# Reading a galectin surface, swap by swap

The surface this binder covered was a stretch of beta strands and their adjoining loops, where aromatic rings and prolines lay among charged side chains. It belonged to a galectin from the hagfish Eptatretus burgeri, and the sequence used may be just one domain of that protein.

The target sequence: MASLLTVPVPSHYFHILLQNLQPGPCPQDSYVKGTVAERFPLASSRQNILKIVLHEGMQDEETPAHITINVYFFGSLAEEADSTIREADLLALTGFQVTNSPSRKKDGHFHLQLELSKEDHSVVFF

The starting design, a 90-residue minibinder: MDFEKVERKLRRAERIARKLRRDFEAGNFSDEVKDELISAMEDVAEESGDKEWSRPVATHYSVQNDPPAEKVEALERIVEELWEMFRAAQ

Modelled complex:
């Protein structure tokens, strides 16, 4: 039931590049990886909401790319992430939902976004 | 902060919110107009240069599964909160 783990993502999990994401649930035994480029103040209303920007660095030599993506944590996971995640942290994320970003103005950010919650059994590996 | 640019973006967000409200009162609710408003509010927060402005904008997710009436009301409240932050910053 722990959602933030200070261990590597399991070695059999498949690394999905951000450019290959599709809307919908994260595929089984799959993860995305990146560094925290920016984190925003925790928002509190009916629930807690934490936004970070994740940066996926250079892929292989054939297709070097820098993609940034908005990532949202909800509920108690947002509170835990707020107390734990820091800028520059290298994260692996699993169990997320992929949705279209409502914002059309992106300062280089990917058009899809990631949403994580305990309800979706999302997990962060450090 | 470029107050003139921030104010222009706030006025744009306000215009979209008024359209959303007018459409809703006429029996129509467009997710496209809602998303345009969210994007406009994010533009305001970005232009401000202060990450604290992103806090009220993010709360739109709290009503994402609510009926249109609650969505319109919540988004209008966010625009008003951004105006309050703008006035406090001058």
């Amino acid at each position: 039931m722990a959602s933030l783990l200070t261990v590597p993502v399991p070695s059999h999990y498949f690394h999905i590049l951000l450019q290959n994401l599709q809307p919908g649930p994260c595929p089984q035994d799959s993860y995305v990886k990146g560094t925290v480029a920016e984190r925003f103040p925790l928002a509190s209303s009916r629930q807690n909401i934490l936004k970070i920007v994740l940066h996926e660095g250079m892929q292989d030599e054939e297709t070097p790319a820098h993609i940034t993506i908005n990532v949202y944590f909800f509920g108690s996971l947002a509170e835990e992430a707020d107390s734990t995640i820091r800028e520059a942290d290298l994260l692996a994320l699993t169990g997320f939902q992929v949705t279209n970003s409502p914002s059309r103005k992106k300062d280089g950010h990917f058009h899809l976004q990631l949403e994580l919650s305990k309800e979706d059994h999302s997990v962060v590996f450090f | 902060m470029d107050f003139e640019k921030v104010e222009r973006k706030l006025r744009r967000a306000e215009r979209i919110a008024r359209k959303l409200r007018r459409d809703f009162e006429a029996g129509n609710f467009s997710d496209e107009v809602k998303d345009e408003l969210i994007s406009a509010m994010e533009d305001v927060a970005e232009e401000s240069g202060d990450k604290e402005w992103s806090r009220p904008v993010a709360t739109h997710y709290s009503v994402q599964n609510d009926p249109p009436a609650e969505k319109v009301e919540a988004l209008e409240r966010i625009v008003e909160e951004l105006w309050e932050m703008f006035r406090a910053a001058q």

Every structure and every change in binding here came from a model's prediction, and none was measured.

At the start, the binder's third helix ran from target E38, F40 and P41 toward target S45, R46, Y72 and F74, while its second helix met the target loop carrying P102 and S103. Each trial made a swap in the best design so far, which we'll call the reference.

## Trial 1: A58->W

Let's begin in helix 3, where binder A58 only grazed target A43 and I49, and was replaced by tryptophan. The bottom line on A58->W was poorer predicted binding.

The new ring lay against target F40, K51 and Y72, so added contact was no guarantee of a better design. Tryptophan was probably too bulky to settle comfortably there, and the swap was dropped.

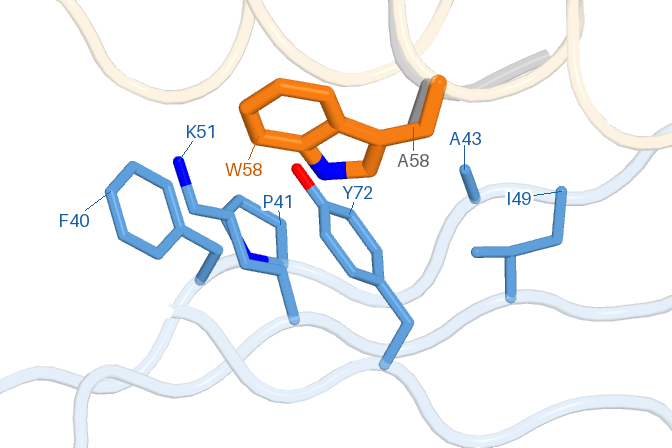
A58->W near target F40, K51 and Y72, with the old side chain in gray, the new one in orange and target residues in blue. Throughout, dashed lines are the polar contacts of just the one model drawn; the text counts only contacts that most of the models share.

## Trial 2: E46->P

In helix 2, binder E46 brushed target D107 before becoming proline. As long as E46->P was included, the binder was expected to underperform the reference.

Proline found no lasting partner. Binder D35 also left target P102, and binder E42 lost its hydrogen bond to target S103. Proline cannot donate a backbone hydrogen bond, so it may have distorted the helix that presented those residues. Glutamate stayed.

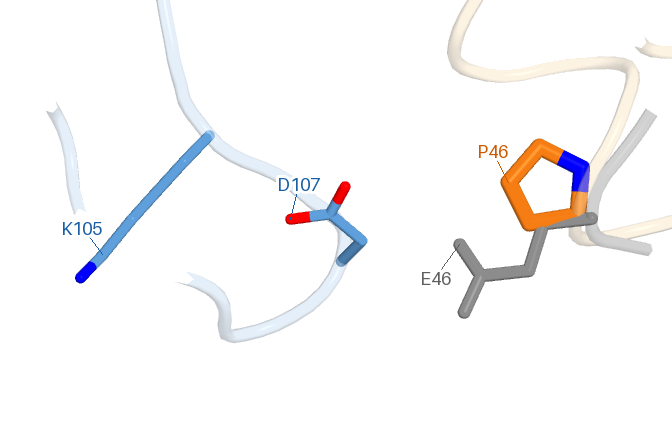
E46->P beside target K105 and D107.

## Trial 3: A58->S

Binder A58, with its faint contact to target A43 and I49, next became serine. As a result of A58->S, predicted affinity was neither appreciably gained nor lost.

Serine skimmed the same residues and target Y72. A hydroxyl presumably added too little bulk to change the fit, and the reference kept its alanine.

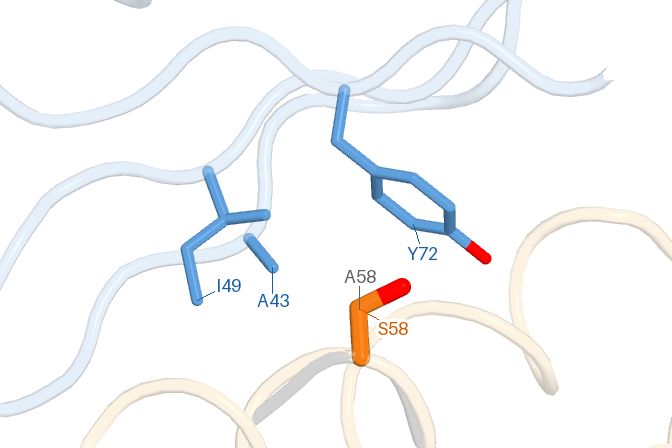
A58->S among target A43, I49 and Y72.

## Trial 4: D66->M

In the loop after helix 3, binder D66 formed a salt bridge with target R46, and methionine took its place. According to the prediction, the D66->M variant bound far worse than the reference.

Methionine hardly reached the arginine. Binder S62 now leaned on target R46 but lost its backbone hydrogen bond to it. The aspartate likely both paired with the charge and held that target loop in position, and it was retained.

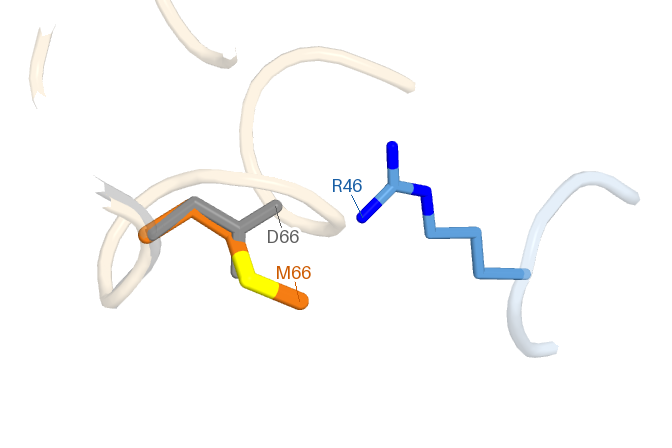
D66->M next to target R46.

## Trial 5: E52->K

This swap reversed the charge of binder E52, a helix 3 residue resting against target P41. Owing to E52->K, the modelled complex weakened sharply.

The binder could no longer be placed reliably, so there were no new contacts to trust. One possibility is that another positive charge was poorly tolerated beside binder K51 and R55. The swap was discarded.

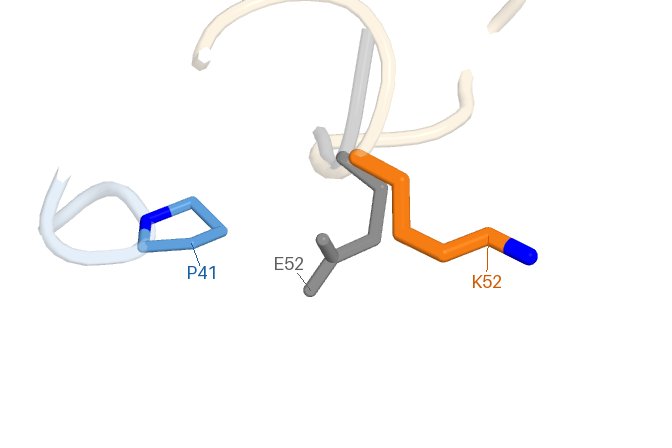
E52->K near target P41, with the variant laid onto the earlier design's pose.

## Trial 6: E42->Y

Back in helix 2, tyrosine replaced binder E42, which had hydrogen-bonded to target S103. The verdict on E42->Y was much poorer computed binding.

Yet the tyrosine hydrogen-bonded to target Y72 and pressed against P102 and S103, while binder E46 settled onto target D107. Binder D35 did lose its hold on target P102, perhaps displaced by the ring, but the contacts did not explain so large a drop. The reference stood.

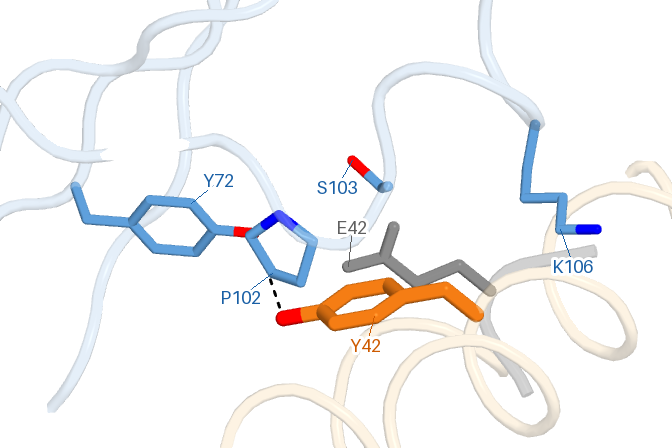
E42->Y with target Y72, P102, S103 and K106.

## Trial 7: E32->L

Binder E32, also in helix 2, had no regular partner on the target and was changed to leucine. With E32->L included, the binder was predicted to track the reference closely.

Leucine likewise stayed out of the interface, which probably explains the indifference. Elsewhere, binder D43 gained packing and a salt bridge with target K106, to no evident benefit. The swap was not kept.

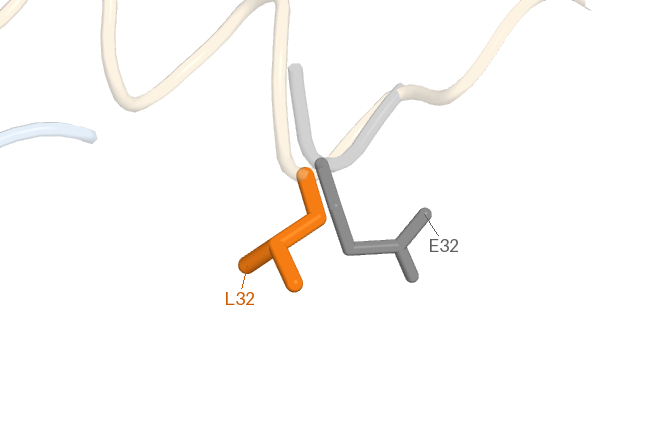
E32->L, with no target residue close enough to be drawn.

## Trial 8: R55->K

In helix 3, binder R55 lay against target P41 and hydrogen-bonded to the backbone of target L42. Lysine offered the same charge on a shorter side chain. As a result of R55->K, predicted affinity was lost.

Lysine ran along target P41, L42 and A43 without making the hydrogen bond. In this design, arginine's reach and broad tip may have helped steady the helix. Arginine remained.

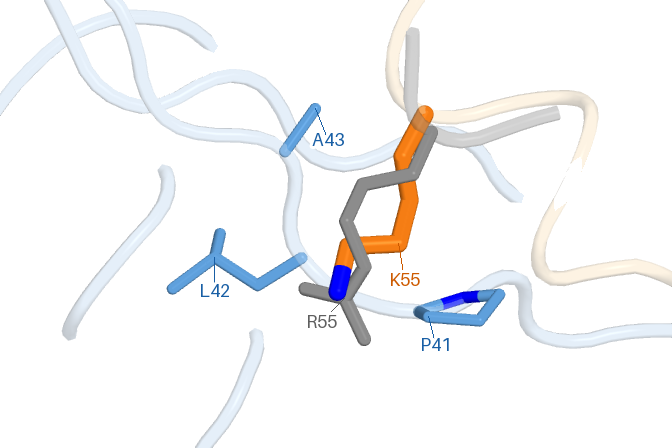
R55->K alongside target P41, L42 and A43.

## Trial 9: A58->L

Binder A58, still only just reaching target A43 and I49, now became leucine. According to the prediction, the A58->L variant bound better than the reference.

Leucine nestled against target A43, K51 and Y72. Binder D43 gained a salt bridge to target K106, and binder S54 came away from target F40. Taken together, the swaps here suggested a space that alanine and serine underfilled, tryptophan crowded and leucine suited. A58->L was carried forward in the new reference.

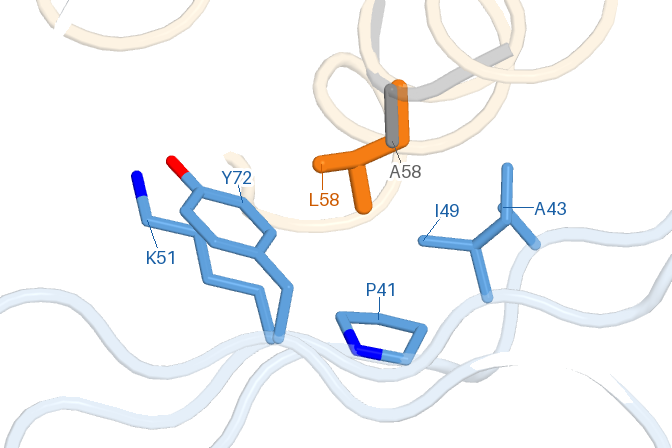
A58->L among target A43, I49, K51 and Y72.

## Trial 10: R55->K

With L58 in the binder, lysine was tried again at R55, which still touched target P41 and bonded to the L42 backbone. Under R55->K, the modelled complex stayed about as strong as before.

Lysine sat against target P41 and A43, again without the hydrogen bond. Perhaps the nearby leucine now steadied the helix enough to compensate. The same swap can fare differently in different surroundings, though here it earned no place in the reference.

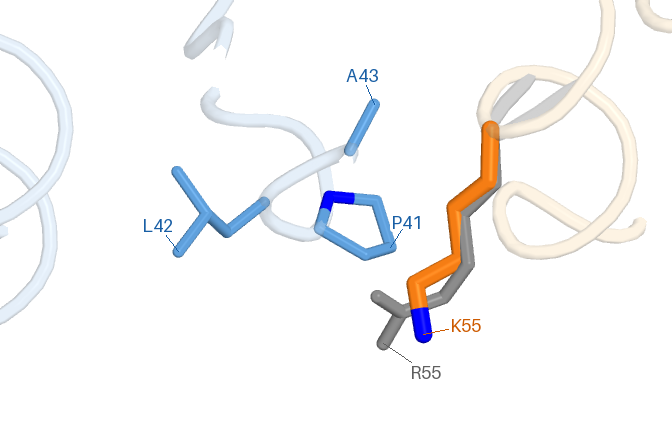
R55->K facing target P41, L42 and A43.

## Trial 11: D66->F

Phenylalanine replaced binder D66, the loop residue paired with target R46. The bottom line on D66->F was weaker predicted binding.

The ring did lie against the arginine, but the salt bridge was gone, as was the backbone hydrogen bond from binder S62. Farther off, binder K51 lost its salt bridge to target E87. As with methionine, nonpolar contact seemed a poor substitute for a matching charge, and D66 stayed.

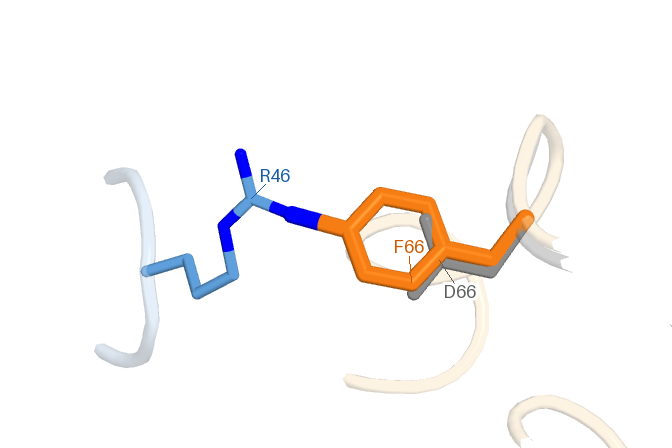
D66->F next to target R46.

## Trial 12: E52->N

Binder E52, in contact with target P41, was exchanged for neutral asparagine. As long as E52->N was present, the binder was expected to keep roughly level with the reference.

Asparagine only brushed the proline. Binder R55 gave up its hydrogen bond to the target backbone and rested on target L42 and A43 instead. The negative charge thus looked dispensable here, hinting that the earlier trouble came from lysine itself. The reference was unchanged.

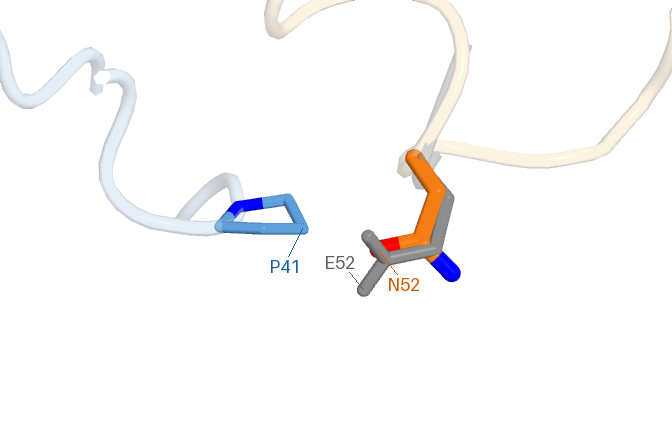
E52->N near target P41.

## Trial 13: S62->D

Late in helix 3, binder S62 hydrogen-bonded to target S45 and, through its own backbone, to target R46. It became aspartate. As a result of S62->D, predicted affinity was gained.

Aspartate let go of target S45 but kept the backbone bond. It also packed against target R46 and hydrogen-bonded to that residue's backbone and to target Q47. A carboxylate plausibly suited this loop, with its hydrogen bond donors and positive charge. S62->D joined A58->L in the reference.

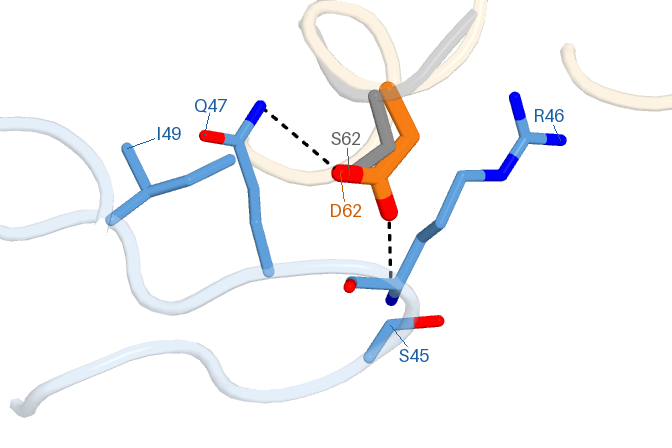
S62->D with target S45, R46, Q47 and I49.

## Trial 14: R55->L

Leucine was then put in place of binder R55, the partner of target P41 and the L42 backbone. By the prediction, the R55->L variant bound far worse than the reference.

The binder shifted on the surface, and the leucine ended up against target Y72. Binder E52 left target P41, and binder T59 left target S45. A short, greasy side chain apparently could not hold the original arrangement. The swap was rejected.

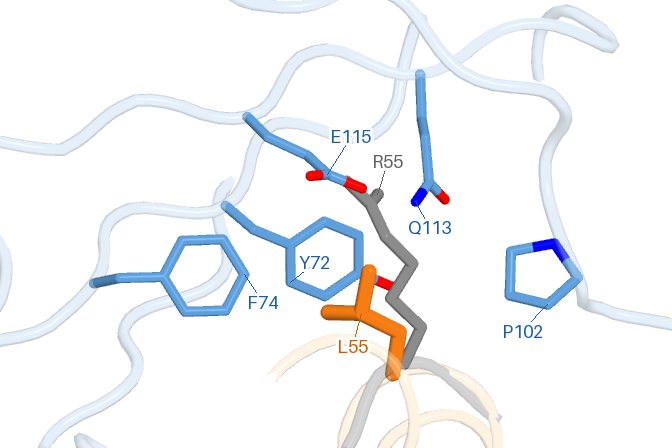
R55->L near target Y72, F74, P102, Q113 and E115, with the old binder laid onto the new pose.

## Trial 15: R55->M

Methionine, unbranched and flexible, was next to replace binder R55 at target P41 and L42. Owing to R55->M, the computed complex weakened greatly.

Methionine lay against target P41 and A43, while binder D62 lost its hydrogen bond to target Q47. Lysine had made similar contacts at less cost, albeit in earlier designs, so a positive, polar tip probably mattered beyond packing alone. Arginine was kept.

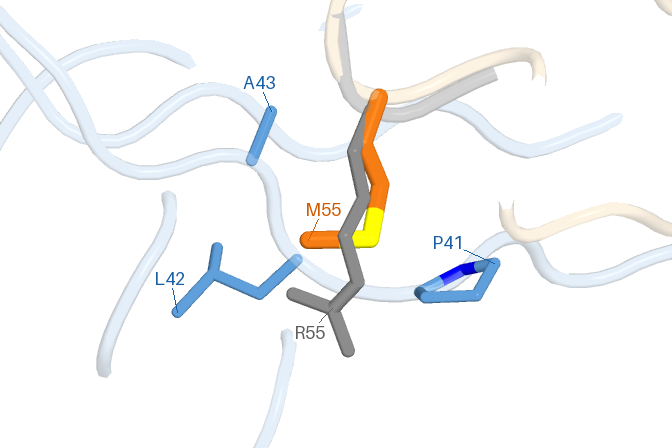
R55->M alongside target P41, L42 and A43.

## Trial 16: K51->F

Now consider the binder's own K51, in helix 3. It stretched across target E38, F40 and P41 and formed salt bridges with target E38 and E87. The verdict on K51->F was far poorer predicted binding.

No dependable pose emerged, so the reason remains an inference: a rigid, uncharged ring had little to offer those glutamates. The swap was set aside.

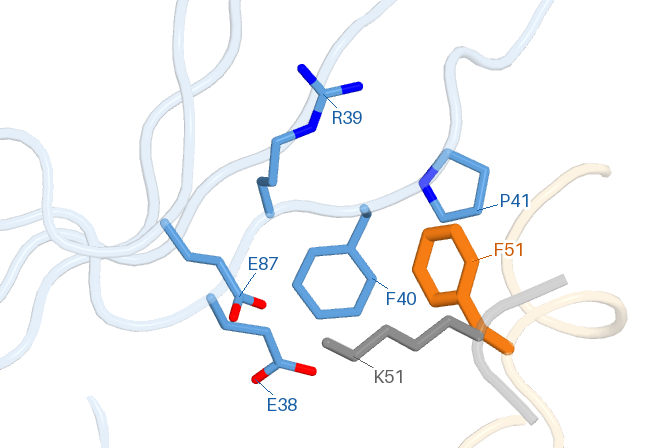
Binder K51->F with target E38, F40, P41 and E87.

## Trial 17: K51->Q

Glutamine, polar but neutral, then replaced the same binder lysine between target E38 and E87. As long as K51->Q was included, the binder was expected to fall short of the reference.

Glutamine stayed against target F40 and P41 and hydrogen-bonded to target E38 and the R39 backbone. Those bonds may explain why it cost less than phenylalanine, but they seemingly could not replace the salt bridges. Lysine remained.

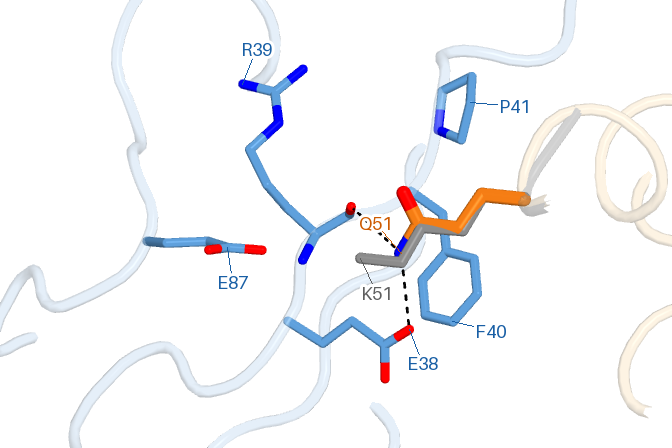
Binder K51->Q with target E38, R39, F40, P41 and E87.

## The design with A58->L + S62->D

The best design overall carried A58->L + S62->D. It was predicted to bind better than the start, and its interface was modelled with confidence.

Its sequence: MDFEKVERKLRRAERIARKLRRDFEAGNFSDEVKDELISAMEDVAEESGDKEWSRPVLTHYDVQNDPPAEKVEALERIVEELWEMFRAAQ

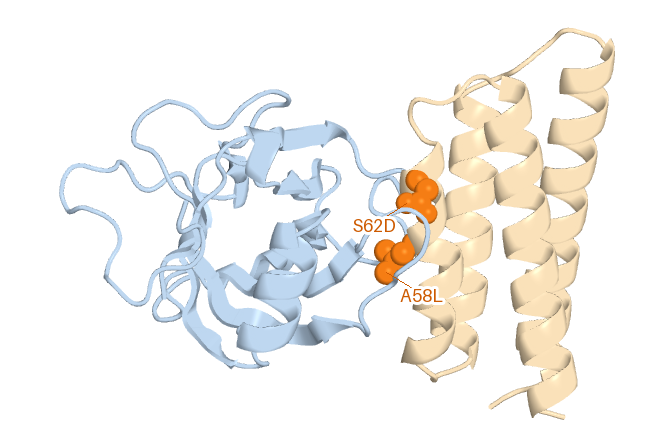
The whole final complex, with the target in pale blue, the binder in pale orange and the side chains changed by A58->L + S62->D as orange spheres.

So what did this target want from a binder? The predictions favored an interface carried mainly by helix 3 and the following loop. At binder position 58, they preferred a medium-sized hydrophobic side chain against target A43, I49, K51 and Y72. Around it they favored charged residues: lysine at 51 for target E38 and E87, aspartate at 62 for target R46 and Q47, and aspartate at 66 for target R46. Arginine was the most dependable choice at 55, beside target P41 and L42, with lysine matching it only once L58 was present. Binder Y61 sat against target Y72 and F74, but its importance went untested.

The predictions argued against nonpolar replacements at binder positions 51, 55 and 66, lysine at 52, proline at 46, and large aromatic rings at 42 and 58, even when those rings touched more of the target.